# Mutating a minibinder against Csm2

The target was Csm2 from Thermoflavifilum, a small subunit of type III CRISPR interference complexes.

Target sequence: MTHSSQNASNQQLRPIPLDLLNRNFNADDIDIFKSWGSNLARSNVKMTQLRKFFSELKRIEADFERLNNRIIFLDPQLAYAAARADKNEAKNKLKELHKALSPLIRSIHEDKNKYKRFVRIFEAIIAYHKAEGGES

Starting binder: NELTYEERLAKIEARRERLIARIRRQAEKNGGPLTEKEARMLIQYLVMILGDGDDLDDMENVLEAIEMTLDSYPEIYEALEAAAQ

The predicted pose of the binder on its target:
């Protein structure tokens, strides 16, 4: 357990570009998702901590016409995942994730294509979390 | 870690009142002022949809989440008003 890895994880994360909701992903965007997933895994964030958020995300996707008015509540639900975390390392990383995703969430409004892209961003991040050894 | 139940409850209520005041200031700044009752109802709405339980730990987590949301998305009260209709 080294002091440098704690500092590096706080300063190495790249912001998630807002324009990803309006365009297809390129290779650099995939590297951003991989970096977030890897960082979440190394910070001991568990998928169970994100389960409520992810379940709602998928529920809205499955019935977008009826449920898109719930998209706004994804913001506080992600914040709640961070607030509930007991361990400081995981809690701080979840706060960083909320801060990174909040601008994207609030820009979706009722746009189905933006929502689909947001879902793909989050799915990519959790796929890399699992690939990098993140716990369920 | 040595706070009594009553001291924790008082801190929770003080935080809730600060969040209510915060939403009112944001609404006034945006030109659509909210009464205290309206802002309280919006905060209570968020508490109701976020909470998993009714103990002090859960309420502390809920209010922390609301504060984090207002830090990043201060205009969320507009969408909350629409959802509350």
């Amino acid at each position: 357990m080294t002091h440098s890895s704690q500092n590096a994880s706080n300063q190495q994360l790249r912001p998630i570009p807002l324009d990803l909701l309006n365009r297809n992903f390129n290779a650099d965007d995939i590297d951003i998702f991989k970096s977030w997933g890897s960082n979440l895994a190394r910070s001991n964030v568990k998928m169970t901590q994100l389960r409520k958020f992810f379940s709602e995300l998928k529920r809205i996707e499955a019935d977008f016409e009826r449920l898109n008015n719930r998209i706004i509540f994804l913001d506080p639900q992600l914040a709640y995942a961070a607030a509930r975390a007991d361990k400081n390392e995981a809690k701080n990383k979840l706060k960083e994730l909320h801060k990174a995703l909040s601008p994207l969430i609030r820009s979706i409004h009722e746009d189905k294509n933006k929502y689909k892209r947001f879902v793909r961003i989050f799915e990519a991040i959790i796929a890399y979390h699992k690939a990098e050894g993140g716990e369920s | 870690n040595e706070l009594t139940y009553e001291e924790r409850l008082a801190k929770i209520e003080a935080r809730r009142e600060r969040l209510i005041a915060r939403i009112r200031r944001q609404a006034e700044k945006n030109g659509g002022p909210l009464t205290e009752k309206e802002a309280r109802m919006l905060i209570q709405y968020l508490v109701m949809i976020l909470g998993d339980g009714d103990d002090l730990d859960d309420m502390e987590n809920v209010l922390e989440a609301i504060e984090m949301t207002l830090d990043s998305y201060p205009e969320i009260y507009e969408a909350l008003e629409a959802a509350a209709q």

The site was a helical surface on which target I72, F73, P76, A79, Y80 and A83 formed a largely nonpolar strip, bordered by D75 and the basic K52, R84, K91, K95 and R106. The binder met it with helix 2, helix 3 and the loop between them.

Every structure here, and every gain, loss or tie, was computed rather than measured. Each mutant was built on and compared with the working design, the best one up to that point. Mutations always refer to the binder.

## The loop and the face of helix 3

The first mutant was D52N/D58N/S72N. Binder D52 formed salt bridges with target K52 and R84 and, like binder D58, hydrogen-bonded to target Y80; binder S72 bonded to target S102 and R106. The mutant was predicted to come out level with the working design and was not kept. Binder N52 lost steady contact, N58 kept its bond, and N72 reached target H98. The loop's salt bridges seemed dispensable, unless the new contact compensated.

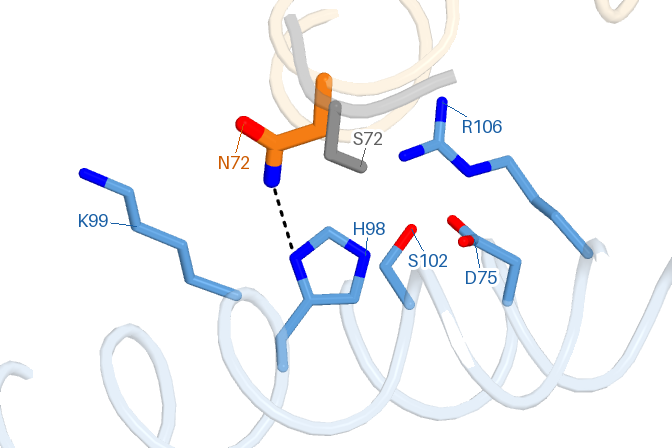
Close-up of S72N with target D75, H98, K99, S102 and R106, showing the old side chain in gray, the new in orange and target residues in blue. The close-ups each come from a single predicted structure, whose polar contacts are dashed; the discussion ignores those that don't recur across predictions.

E64D/A65G/T69A changed a stretch of helix 3. Binder E64 paired with target K91 and K95, binder A65 lay against target A79 and Y80, and binder T69 bonded to target D75. The complex was predicted to form far less readily. No reliable binding arrangement emerged. Shorter side chains could have removed contacts, and glycine could have loosened the helix.

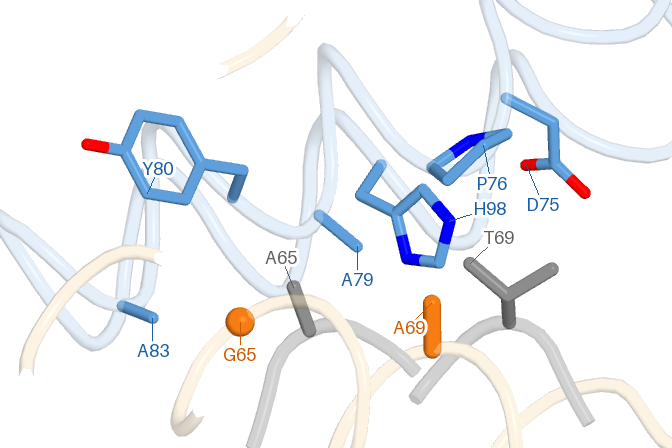
T69A and A65G with target D75, P76, A79, Y80, A83 and H98.

E64P altered only that glutamate, which also rested on target A83. In the model, it strongly disfavored complex formation. Again the binder could not be placed with confidence. Proline removes both the charge and a backbone hydrogen-bond donor, so lost salt bridges could not be distinguished from a damaged helix.

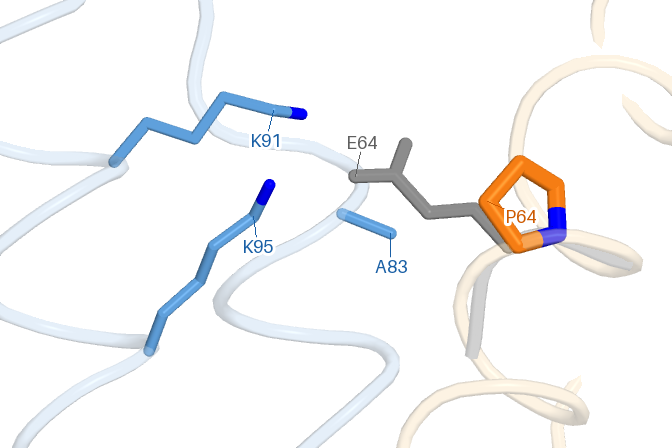
E64P laid onto the earlier pose, with target A83, K91 and K95.

Y45F/G51W/D52E replaced a tyrosine lying on target F73, a loop glycine grazing target K52 and Y80, and the salt-bridging aspartate. The binder was expected to bind about as tightly, and the working design stood. Binder F45 still met target F73, binder E52 kept the salt bridges, and binder W51 found no steady partner. Retaining the ring and the charge apparently sufficed.

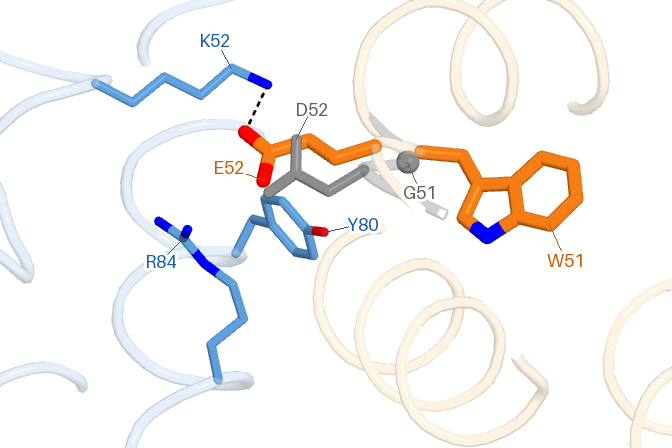
D52E and G51W with target K52, Y80 and R84.

G51I changed the same glancing glycine alone. Per the model, it probably enhanced recognition, and it became the working design. The isoleucine only brushed target Y80, and binder D58 lost its bond to that residue. Contacts did not explain the gain; a branched side chain may have restricted the loop's flexibility.

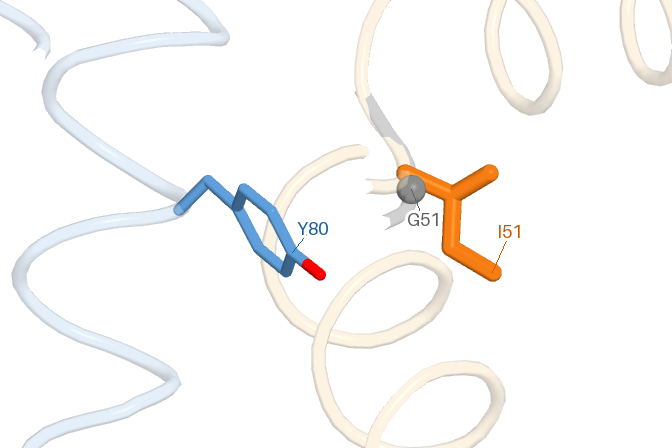
G51I beside target Y80.

## Around target Y80 and F73

V62F put an aromatic ring in place of a valine packed against target Y80. It was predicted to fall behind the working design. The phenylalanine hardly reached target Y80, and binder D52 lost its packing and a hydrogen bond there. This position seemed to need the compact shape of valine.

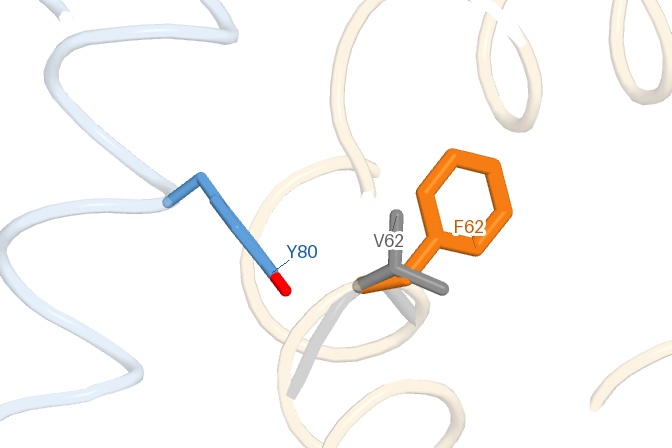
V62F beside target Y80.

V62F/S72D repeated that mutation and also replaced the serine bonded to target S102 and R106. The complex was expected to form far less readily, a larger setback than with V62F alone. Binder D72 merely grazed target R106. Since asparagine had been tolerated here, the likely problem was negative charge near target D75.

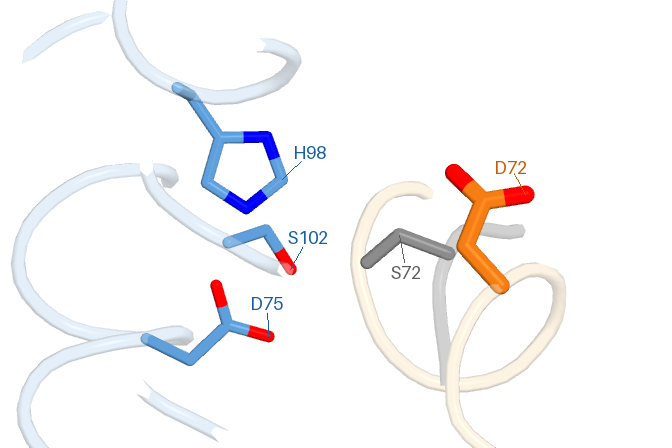
S72D with target D75, H98 and S102.

I49L/I51L/L80P changed two residues lying on target F73, binder I49 and L80, along with the loop isoleucine. The combination appeared in the model to disfavor binding heavily. None of the new residues held a steady contact, and the binder shifted, pulling its L50 off target P76 and Q77. Proline in helix 3 was the likeliest cause, though it was not isolated.

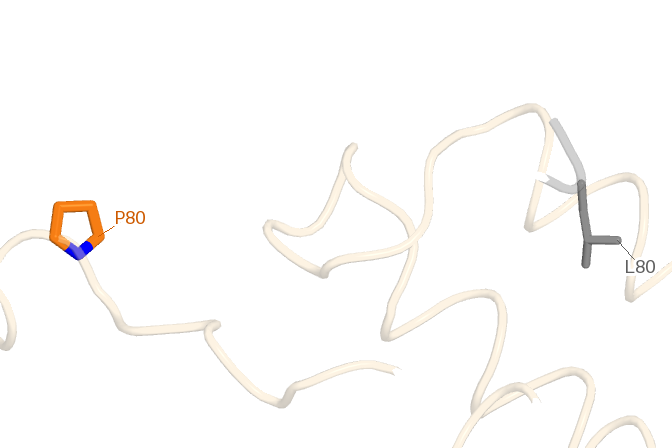
L80P, with the old binder laid onto the new pose and no target residue close enough to draw.

N61L/A79K replaced an asparagine lying across target Y80, A83 and R84 and an alanine against target I72. The binder was expected to bind much less tightly. Both new side chains kept those partners, but binder D52 loosened its hold on target Y80. Leucine may have crowded that area, or lysine may have suited the nonpolar patch poorly.

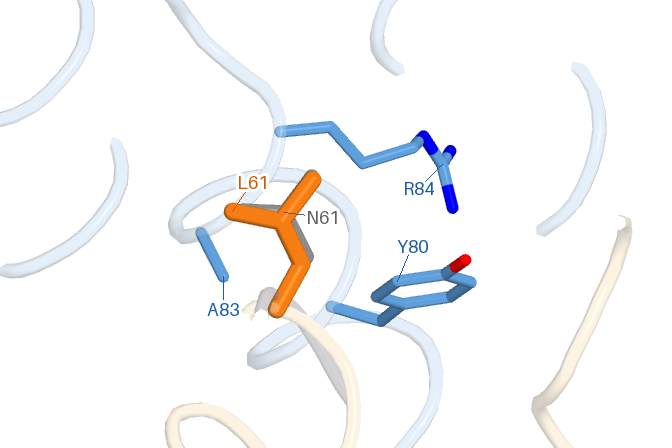
N61L with target Y80, A83 and R84.

D71E lengthened an acidic residue with no steady target contact. Per the model, it probably left recognition intact, and it was not adopted. The glutamate also lacked a partner, as expected for a position outside the interface, although binder Y73 picked up packing on target D75.

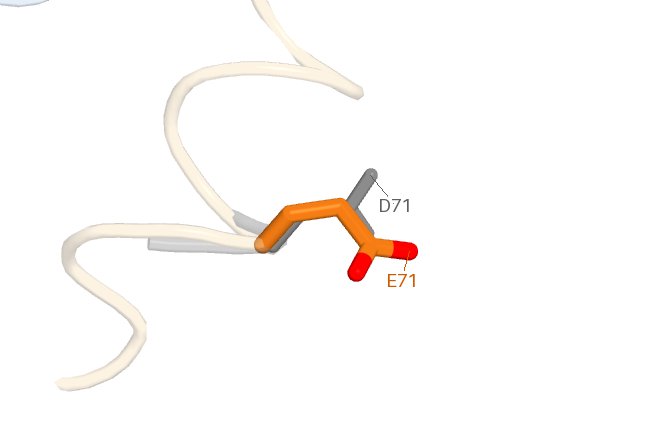
D71E, with no target residue close enough to draw.

V47H/T69S changed a valine with no steady partner and the threonine touching target D75 and P76. This mutant was predicted to tie, so the working design stayed. Binder H47 remained out of contact, while binder S69 kept both interactions, suggesting that the hydroxyl could serve without the methyl. Nearby, binder S72 traded its bonds with target S102 and R106 for one with D75.

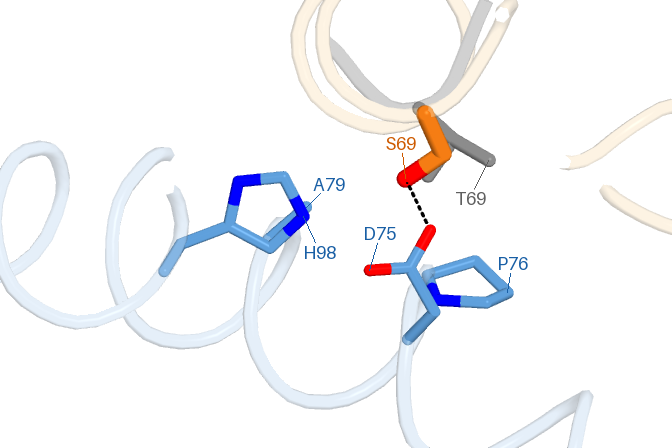
T69S with target D75, P76, A79 and H98.

D52N/V62L altered two neighbors of target Y80, the loop aspartate and the helix valine. The complex was predicted to form much less readily. Binder L62 still touched target Y80, but binder N52 lost contact and the pose moved away from target P76 and Q77. D52N had been tolerated in another combination, which made the larger leucine the stronger suspect.

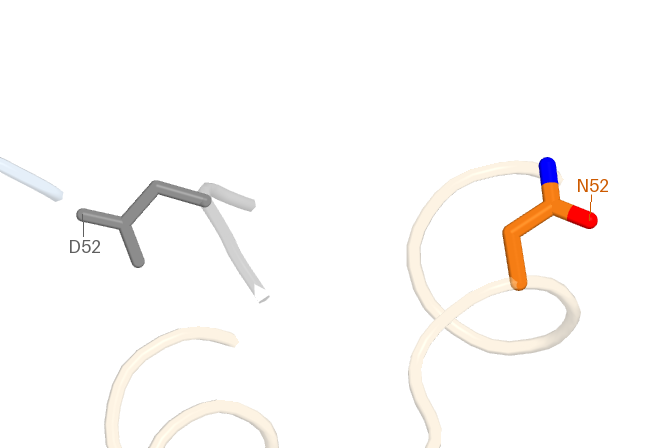
D52N, with the old binder laid onto the new pose and no target residue close enough to draw.

## Helix 3 and the patch around target I72

T69S/D71E/Y73M joined two earlier mutations, at the threonine on target D75 and P76 and the unpartnered aspartate, with replacement of a tyrosine lying on target I72 and R106. The set was predicted to favor complex formation and became the working design. Binder S69 kept its contacts, E71 had none, and M73 packed against target I72, D75 and R106. The first two mutations had appeared in neutral mutants, hinting that flexible methionine fitted better, but Y73M was never tried alone.

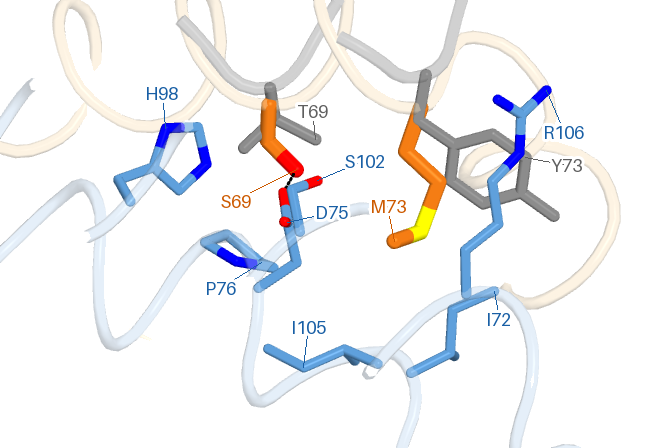
Y73M and T69S with target I72, D75, P76, H98, S102, I105 and R106.

N61Y/E64Y/M73N replaced that methionine, the asparagine on target Y80, A83 and R84, and the glutamate paired with target K91 and K95. Binding was expected to be far weaker. Binder Y61 kept its neighbors and N73 bonded to target D75 and S102, but binder Y64 had no salt bridges and binder M68 slipped off target A79 and H98. The new hydrogen bonds apparently could not repay the lost charge pairing and packing.

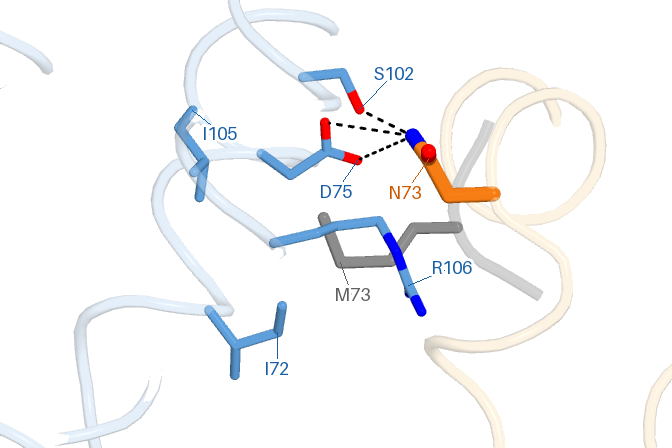
M73N with target I72, D75, S102, I105 and R106.

I49V/L80M changed an isoleucine that by now had no steady contact and the leucine on target F73. Per the model, the pair probably improved recognition, and it was carried forward. Binder V49 stayed out of contact and M80 only skimmed target F73. Elsewhere, binder E71 gained a salt bridge to target R106, while binder S69 and S72 lost hydrogen bonds. A subtle resettling of the helices may have helped, but neither mutation could be credited alone.

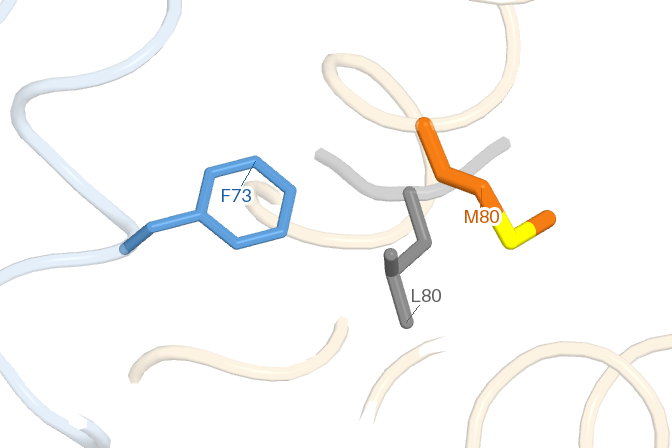
L80M beside target F73.

## The flanks of target P76 and Y80

D52E/E64W/M68E changed both the loop aspartate paired with target K52 and R84 and the glutamate paired with target K91 and K95, plus a methionine packed on target A79, K95 and H98. The mutant was predicted to land far behind. It yielded no dependable pose. D52E had been tolerated before, so the likelier causes were lost charge at binder position 64 and lost nonpolar packing at 68.

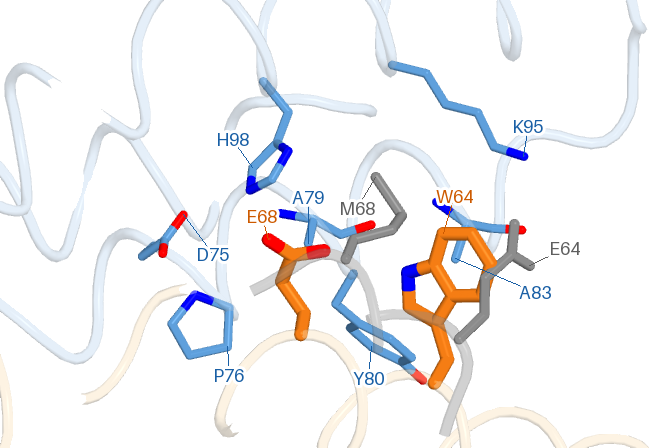
E64W and M68E laid onto the earlier pose, with target D75, P76, A79, Y80, A83, K95 and H98.

M68R/E75R put arginines in place of that methionine and a glutamate resting on target I72. The complex was expected to form far less readily. The binder moved, losing packing on target F73 and Y80; its R75 had no steady partner, and its R68 ended up near target R106. Added positive charge probably clashed with the site's basic rim.

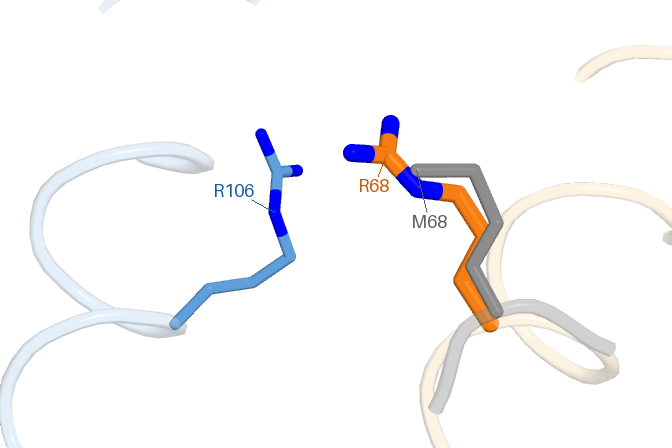
M68R near target R106, with the old binder laid onto the new pose.

L50V/E75I/A79H changed the leucine on target P76 and Q77, the glutamate on target I72, and an alanine now against target F73. The modelled effect was strongly unfavorable to complex formation. No convincing pose remained to explain it. Valine may have been too short to reach, or histidine too bulky for the alanine's place.

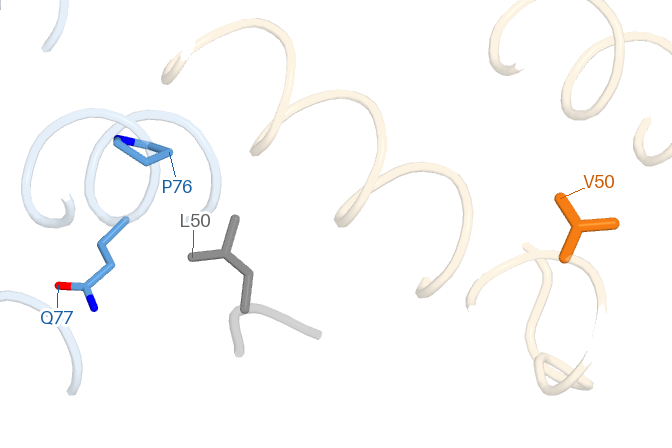
L50V laid onto the earlier pose, with target P76 and Q77.

V62Q made the valine against target Y80 longer and polar. The binder was expected to bind much less tightly. Glutamine still touched the ring, but the pose shifted, and binder L46 and L50 left target F73, P76 and Q77. As with phenylalanine and leucine, a side chain larger than valine seemed to unsettle the fit.

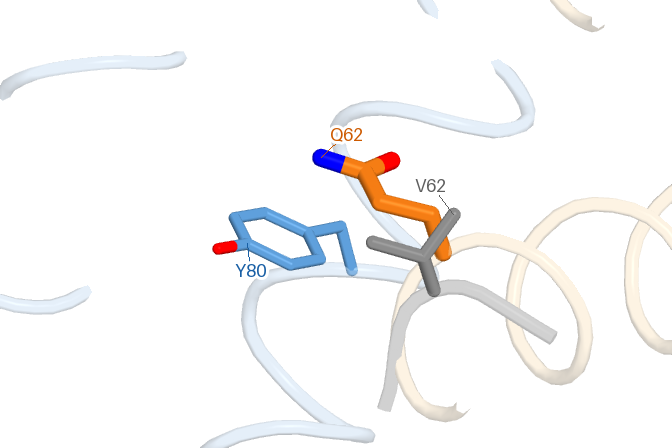
V62Q beside target Y80.

## What Csm2 asks of a binder

The best design carried I49V/G51I/T69S/D71E/Y73M/L80M. It was predicted to bind far better than the start, with a confidently modelled interface.

Final binder: NELTYEERLAKIEARRERLIARIRRQAEKNGGPLTEKEARMLIQYLVMVLIDGDDLDDMENVLEAIEMSLESMPEIYEAMEAAAQ

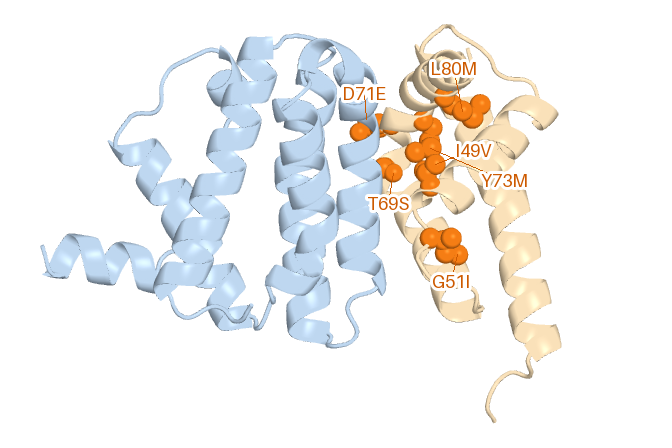
The final complex, with the target pale blue, the binder pale orange and side chains that differ from the start as orange spheres.

The predictions favored close nonpolar packing along the target's strip: binder Y45, L46, I76 and A79 around target F73, binder L50 on target P76 and Q77, and binder N61, V62 and A65 against target Y80, with binder M68 alongside. The evidence was clearest for a compact valine at 62. The cases for keeping binder L50, N61, A65, M68 and A79 came only from combined mutations.

At the rim, they favored acidic residues facing basic ones: binder E64 with target K91 and K95, and binder E71 with target R106. Binder D52 paired with target K52 and R84 but appeared more replaceable. Small, neutral polar side chains suited binder positions 69 and 72 near target D75. Isoleucine was favored over glycine at binder position 51 despite little contact, and methionines at 73 and 80 arrived as parts of favorable combinations.

The predictions argued against proline in helix 3, larger side chains at binder position 62 and an acid at 72. Less certainly, they also disfavored giving up the glutamate at 64, placing charge at 68, or adding positive residues to the binding face.